The target is an RWD domain-containing protein from Entamoeba.

Target sequence: MSVKKPRFAVLLEDCENGQHGNLTFVSYFLQNEDDTSLSNWNGEFLFKDGSSLSFTVKCPEQYPAEVPEVTFKKVPRCTSKIQFNRNTISPVCQICKDWLNIDYNKRNLDALFTLIHDNLK

Starting antibody Fv, numbered sequentially along each chain: VH: QVQLVQSGAEMKKPGASVKVSCKASGYTSGFYDLHWVRQAPGQGLEWMGWIFLLRDSSNYAQKFQDWVTMTRDTSINTAYMELRLRSDDTAVYYCARNMFPSRREGKNDWGQGTLVTVSS VL: DIQMTQSPSFLSASVGDRVTITCRASQGNSFYGAWYQQKPGKAPKLLIYAARRLQRGVPSRFGGSGSGTEFTLTISSLQPEDFATYYCQQGVGYLVTFGPGTKVEIK

Computed backbone of the complex, before any changes:
């Protein structure tokens, strides 16, 4: 039997990683720091020209067994590995499949945002 | 509205330890980081480290690694900084919330400062 | 190790002048840059976060910009109450670093 991290433990690590700016190209934090579910986030991708791209994240009840729902304020230009349903990344797109192929105990928001960032134009 | 209230001024000798408290008053459920920053008389700001209040996780500046211990008691919304003192540790010690600048507007709060005087 | 420099270390200017203070980091990203104002006997006050964003309640004469590892604080029309020391700060990779400070005096 594999030992899987509990959902809450992964989300606490996500809080620490987002809080401390572990990734230099994205900033993310809880929408409401009093929301003990740790499930609803705001974020921005940061570009070298000083522009940014705002998004929200909703972590599902089965996170990290299911991919988080990422919704952009404005749909960005991206490779074909990212597909949108309205402003939300489609859960069946290639970057979502790639994230789900990451070892269960290494799936987190940093890993997801790295995959997204690598496919933004 | 969060206010950070620190313990009072201390006079100590080299070799003693000081334990400064920082109590959050008002609404406190959103504490993720508490930082300690000191300022010697006439000098600039010097970051000492942080403690993540939701998980017992901390990180210290290299200079303080063997000298400082940061702890918390979440039941009374209080953080502590304990320092083994040397003669050059006279400074005002501040606690501060959320010092990573990509944070949400309005979430950077500072305590009033605690003067620690080290004299032989 | 992240080194932070700040220029000028000291300036004297007249009411109404445009003042610019520059911070350079040896590494990191200007997005993680912040600016604090500190008056004697008081705790620092956040002015600018994320290089460019004005903290709520801060007068609009304060502005920030940044690119790469360099970021600036601008005061577009200096007022008598702007006498203070200004610190840049970068917080990234679990570490916080302050610049050495810029003391601003009003003529």
């Amino acid at each position: 039997m594999s030992v899987k991290k509990p959902r809450f433990a992964v989300l606490l690590e996500d809080c620490e990683n987002g809080q401390h700016g572990n990734l230099t190209f994205v900033s993310y934090f809880l929408q409401n720091e009093d929301d003990t579910s740790l499930s609803n986030w705001n974020g921005e991708f940061l570009f070298k020209d000083g522009s940014s791209l705002s998004f929200t994240v909703k972590c599902p009840e089965q996170y990290p067994a299911e991919v988080p729902e990422v919704t952009f304020k404005k749909v960005p230009r991206c490779t074909s590995k990212i597909q949108f349903n309205r402003n939300t990344i489609s859960p069946v797109c290639q970057i979502c499949k790639d994230w789900l192929n990451i070892d269960y105990n290494k799936r987190n928001l940093d890993a997801l945002f790295t995959l997204i960032h690598d496919n933004l134009k | 509205q969060v206010q950070l209230v620190q313990s009072g001024a201390e006079m100590k000798k080299p070799g003693a330890s000081v334990k400064v408290s920082c109590k959050a008053s008002g609404y406190t459920s959103g504490f993720y980081d508490l930082h300690w920053v000191r300022q010697a008389p006439g000098q600039g700001l010097e970051w000492m480290g942080w403690i993540f209040l939701l998980r017992d996780s901390s990180n210290y500046a290299q200079k303080f690694q063997d000298w400082v211990t940061m702890t918390r008691d979440t039941s009374i919304n209080t953080a502590y900084m304990e320092l083994r003192l040397r003669s050059d540790d006279t400074a005002v010690y501040y606690c501060a919330r959320n010092m990573f600048p990509s944070r949400r507007e309005g979430k950077n709060d500072w305590g009033q400062g605690t003067l620690v005087t080290v004299s032989s | 190790d992240i080194q932070m420099t700040q220029s000028p270390s000291f300036l004297s200017a007249s009411v109404g002048d445009r003042v610019t203070i520059t911070c350079r980091a040896s590494q990191g990203n200007s997005f993680y840059g912040a600016w604090y104002q500190q008056k004697p006997g008081k705790a620092p006050k956040l002015l600018i976060y994320a290089a460019r964003r004005l903290q709520r309640g801060v007068p609009s004469r304060f502005g920030g910009s940044g690119s790469g590892t360099e970021f600036t604080l601008t005061i577009s029309s200096l007022q008598p109450e702007d006498f203070a020391t200004y610190y840049c700060q970068q917080g990234v990779g679990y570490l916080v670093t302050f610049g050495p400070g810029t003391k601003v005096e009003i003529k």

All structures and outcomes here are computed predictions, with nothing measured in the lab.

The first design is heavy S57R, at a CDR-H2 serine that grazes target E16. It performs about the same as the starting antibody, which remains the current lead. The arginine forms a salt bridge with E16, but heavy R55 already pairs with that glutamate, so another positive charge may add little.

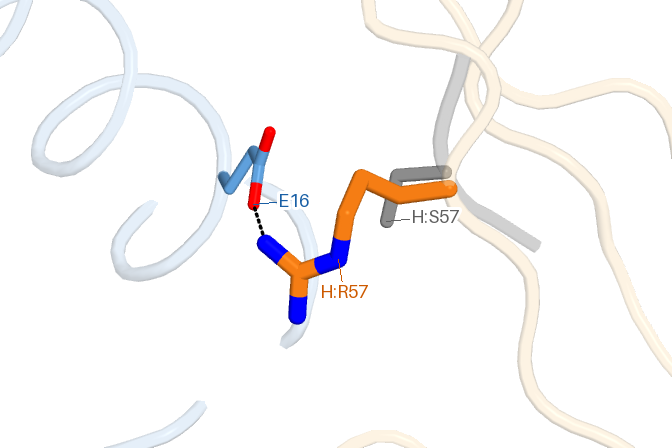
Heavy S57R beside target E16, with the old side chain in gray, the new one in orange and target residues in blue. In every panel, a dashed line is a polar contact in that particular model; the text goes by what most predictions agree on, which may be fewer bonds.

Next is heavy S102Y + light G93D. The serine brushes target S27 and F29, and the glycine brushes target H20 and G21. The pair underperforms in silico and is dropped. The binder has no reliable placement, so neither the added bulk nor the added charge can be singled out.

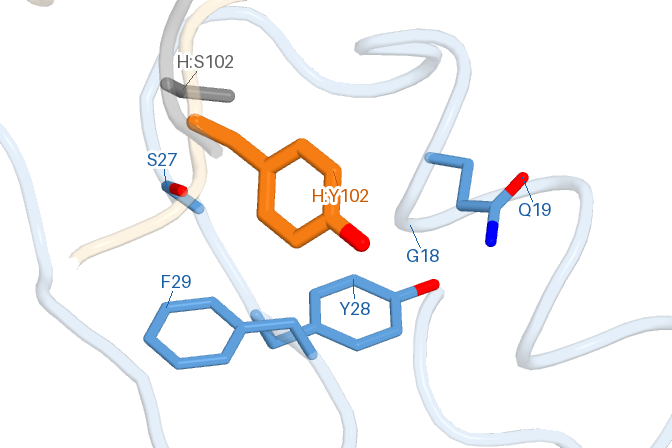
Heavy S102Y with target G18, Q19, S27, Y28 and F29.

Heavy R97I replaces a CDR-H3 arginine that is salt-bridged to target E33. The modelled interface holds level, and the current lead stays. The isoleucine makes no lasting target contact, while small gains elsewhere, such as heavy R103 against target F29, may compensate. This salt bridge looks dispensable.

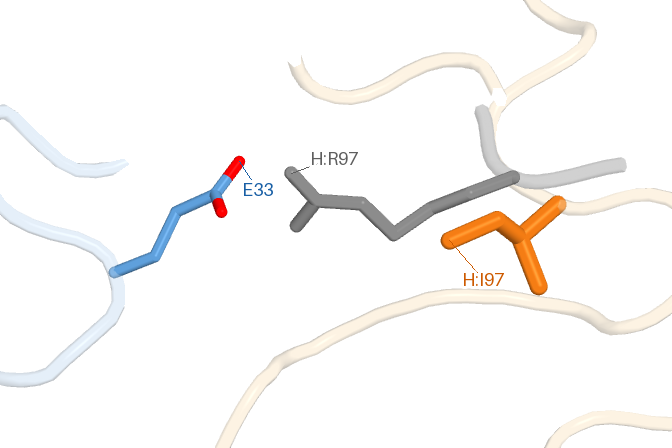
Heavy R97I near target E33.

Heavy Y32V shrinks a CDR-H1 tyrosine that only skims target Q19. The design underperforms the current lead. Its pose is uncertain, and so slight a contact does not explain the loss, though the ring might support neighbouring loops.

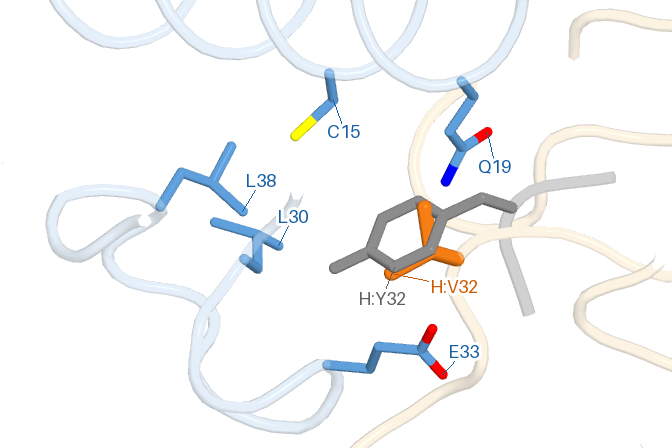
Heavy Y32V with target C15, Q19, L30, E33 and L38.

In heavy R55F + light F31I, the arginine rests on target L12 and pairs with E16, while the phenylalanine lies against target L46. The modelled interface deteriorates sharply, leaving no dependable pose. Both halves of the site change at once, so the blame cannot be divided.

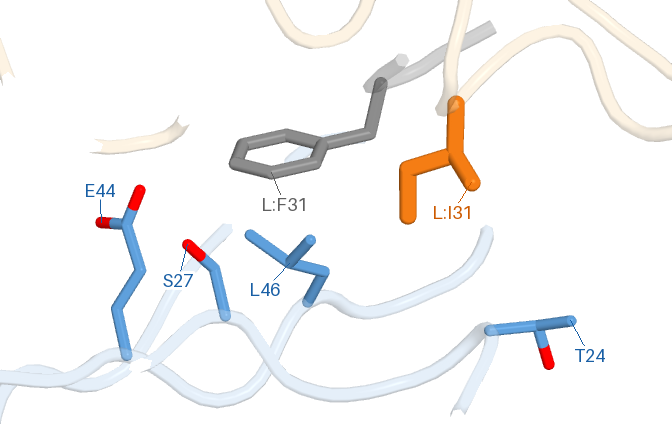
Light F31I with target T24, S27, E44 and L46.

Heavy R104D reverses the charge of a CDR-H3 residue lying against target F29. The result is essentially a tie, and the edit is not kept. The aspartate sits near the like charge of target E44, but heavy R103 now covers F29 and pairs with target E33, which may offset that.

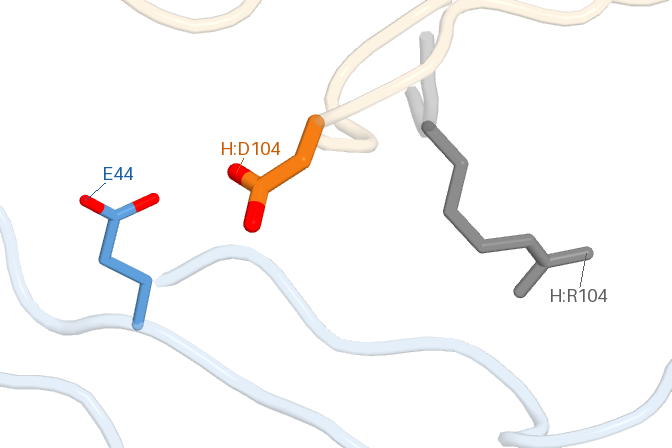
Heavy R104D near target E44, with the old binder laid onto the new pose.

Heavy R103Y changes the neighbouring arginine, which hydrogen-bonds to the backbone of target G18. It outperforms in silico and becomes the current lead. The tyrosine both lies against target Q19 and hydrogen-bonds to it, a plausible fit for a ring with a polar tip. Heavy F52 also reaches target H20, and light G68 forms a backbone hydrogen bond with target K48, suggesting the whole Fv settles better.

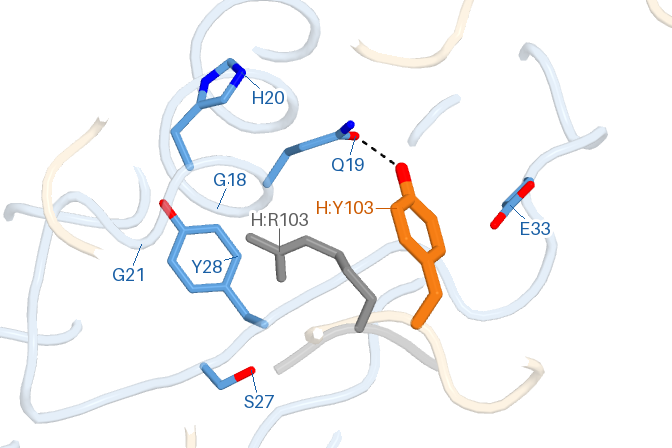
Heavy R103Y with target G18, Q19, H20, G21, S27, Y28 and E33.

On that background, heavy R104G removes a side chain that now just grazes target F29. The modelled interface deteriorates, so the arginine stays. Glycine makes no stable contact, and the new heavy F52 and light G68 contacts disappear. Since aspartate was tolerated earlier, albeit beside heavy R103, loop flexibility may matter more here than charge.

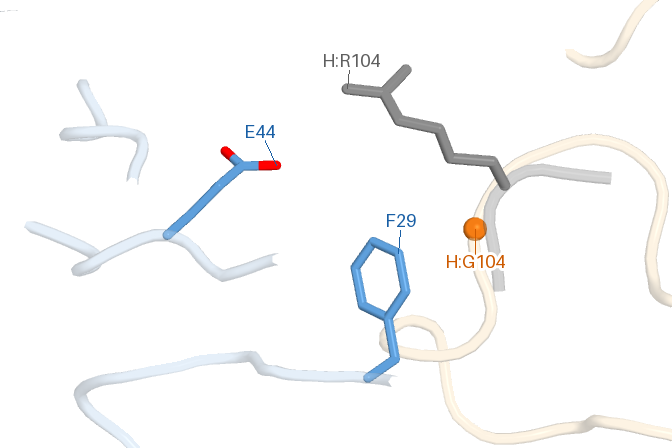
Heavy R104G with target F29 and E44.

Heavy R55G + light Y94S trims the arginine at target L12 and E16, along with a CDR-L3 tyrosine that hydrogen-bonds to target N17 and lies against H20 and N22. This design underperforms and is set aside. The glycine scarcely reaches E16, the serine keeps only a backbone hydrogen bond to H20, and heavy L54 leaves target L12. Either truncation could be responsible.

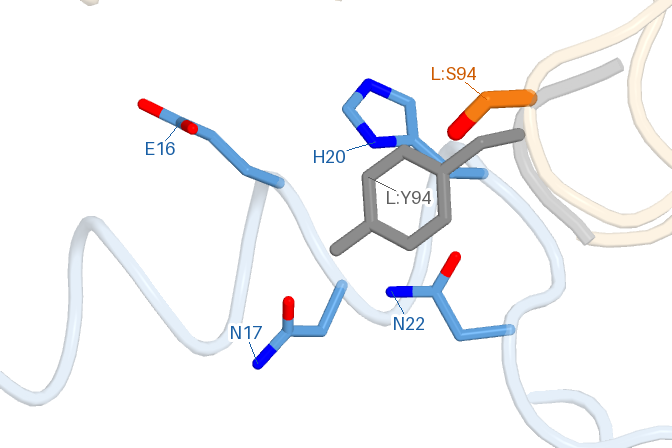
Light Y94S with target E16, N17, H20 and N22.

Heavy Y103A takes away the ring and hydroxyl that engage target Q19. It underperforms the current lead in silico. Alanine has no persistent contact, which supports the idea that the tyrosine itself contributes, beyond simply displacing an arginine.

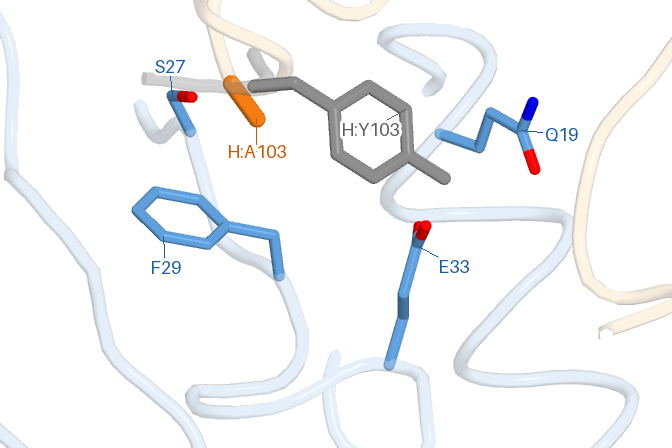
Heavy Y103A with target Q19, S27, F29 and E33.

Light V92T puts a hydroxyl on a CDR-L3 residue that sits against target G21 and T24. The modelled interface deteriorates, and valine is retained. Threonine only brushes this loop, and light Y32 loses its contacts with target V26 and L46. The two side chains have similar shapes, so the spot probably prefers a nonpolar one.

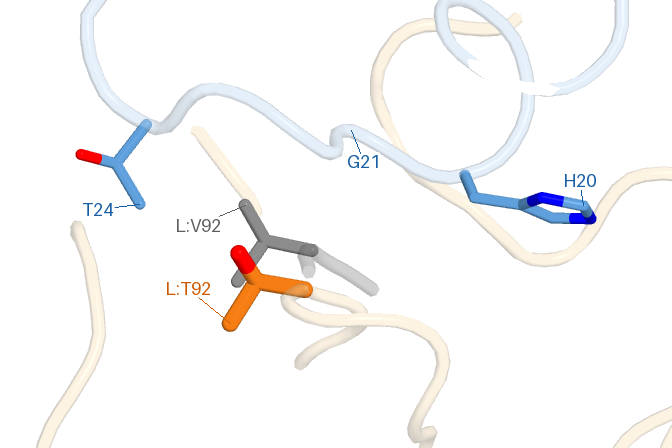
Light V92T with target H20, G21 and T24.

Heavy L54F enlarges a CDR-H2 leucine resting on target L12. There is no clear change, so the current lead stands. The ring reaches target F8 as well as L12, but heavy S57 loses a hydrogen bond to target E16 and heavy K107 loses its salt bridge to target E33. The gains and losses apparently cancel.

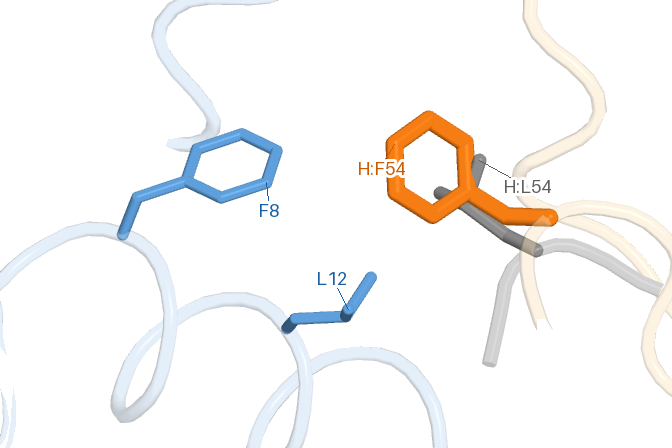
Heavy L54F with target F8 and L12.

Now take light Y32F + light G93K. The tyrosine contacts target G21, T24 and L46 and hydrogen-bonds to the backbone of L23 and V26, while the glycine makes backbone hydrogen bonds with target H20 and G21. Together the edits outperform in silico, and both enter the current lead. Phenylalanine gives up the hydrogen bonds but keeps the packing and adds target S27. Lysine preserves the backbone bonds and lays its side chain against T24. Extra nonpolar contact may explain the gain, though neither edit is tested alone.

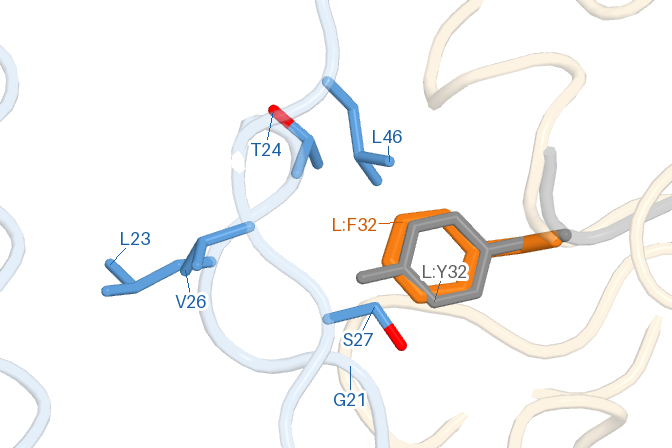
Light Y32F with target G21, L23, T24, V26, S27 and L46.

Heavy R55T shortens the arginine that lies across target L12 and E16 and forms a salt bridge with the latter. The modelled interface improves greatly, making this the current lead. Threonine sits against E16 and hydrogen-bonds to it, while heavy F31 gains target C15 and L30 and heavy F52 gains target Q19. A compact polar residue probably lets the heavy chain seat better against this helix. Phenylalanine and glycine cannot make that side-chain hydrogen bond, although both came with other edits.

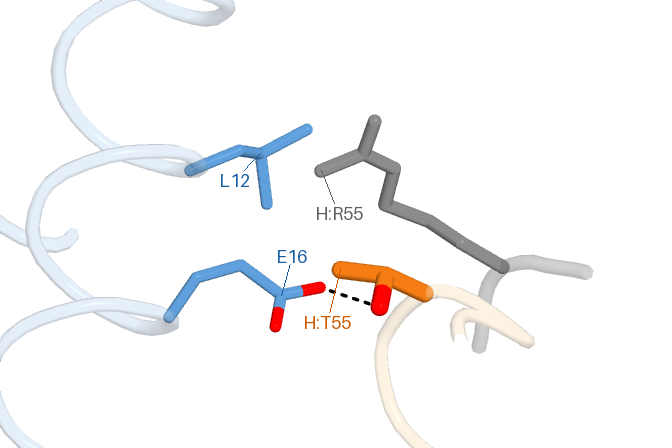
Heavy R55T with target L12 and E16.

Light Y94L replaces a tyrosine that now contacts target E16, H20 and N22 and hydrogen-bonds to both the side chain and backbone of N17. The design underperforms by a wide margin and is discarded. Leucine holds on to H20 alone, and light F31 loses target G50, S51 and S52. As with serine earlier, the N17 bonding is gone, so the tyrosine's reach and hydroxyl both seem important.

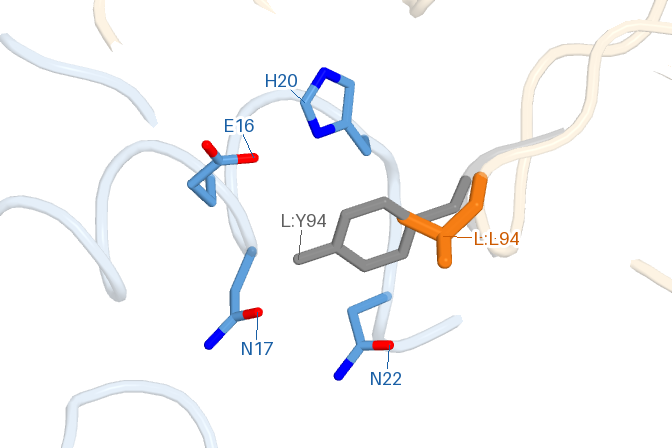
Light Y94L with target E16, N17, H20 and N22.

Heavy N98L swaps a CDR-H3 asparagine, hydrogen-bonded to target Q19, for a nonpolar residue of similar size. The modelled interface deteriorates badly, so asparagine stays. Leucine finds no consistent contact, and light Y94 loses its bond to the backbone of target N17. Q19 likely needs a polar partner here.

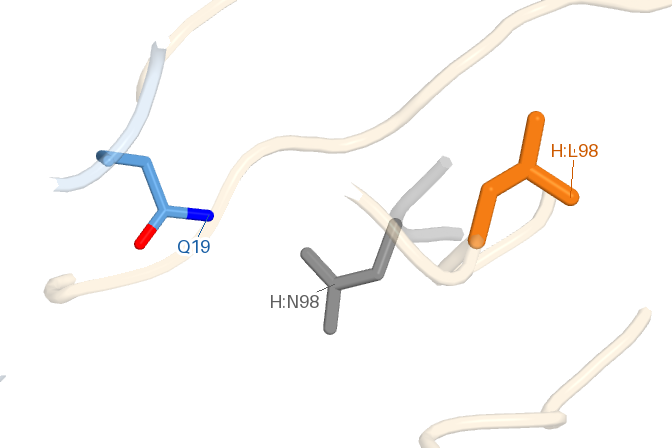
Heavy N98L beside target Q19.

The best design overall carries heavy R55T + heavy R103Y + light Y32F + light G93K. It far outperforms the starting antibody in silico, and its interface is predicted with confidence.

Final sequence: VH: QVQLVQSGAEMKKPGASVKVSCKASGYTSGFYDLHWVRQAPGQGLEWMGWIFLLTDSSNYAQKFQDWVTMTRDTSINTAYMELRLRSDDTAVYYCARNMFPSYREGKNDWGQGTLVTVSS VL: DIQMTQSPSFLSASVGDRVTITCRASQGNSFFGAWYQQKPGKAPKLLIYAARRLQRGVPSRFGGSGSGTEFTLTISSLQPEDFATYYCQQGVKYLVTFGPGTKVEIK

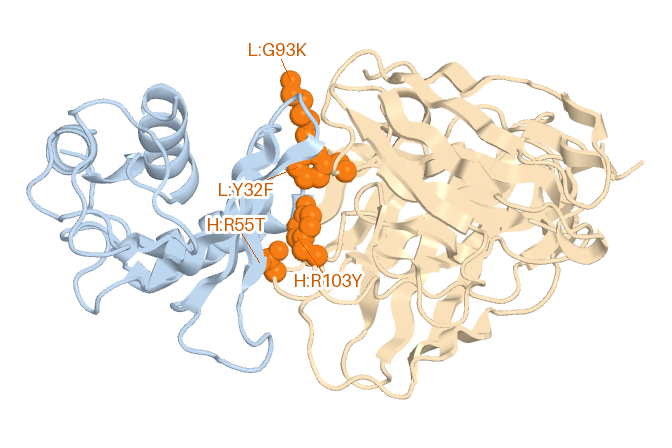
The final complex, with the target in pale blue, the binder in pale orange and the side chains that differ from the start as orange spheres.

The predictions favor a binder that meets target E16 through T24 with short hydrogen-bonding side chains surrounded by aromatic rings. Heavy T55 and S57 bond to target E16, heavy N98 and D33 to Q19, and light Y94 to N17, while heavy W50, F52 and F100 surround target H20. Tyrosine is preferred at heavy 103, although in the final model it rests on target F29 instead of Q19.

On the flanks, the models favor nonpolar contact: heavy F31 and L54 around target L12, C15 and L30, light V92, F32 and the stem of K93 at target T24, and light F31 and F32 at target L46. Salt bridges to target E33 and E44 remain, but adding one at heavy 57 or removing one at heavy 97 makes little difference.

The edits to avoid, by these predictions, are above all leucine at light 94 or heavy 98, followed by small residues at heavy 32 or 103, glycine at heavy 104 and threonine at light 92.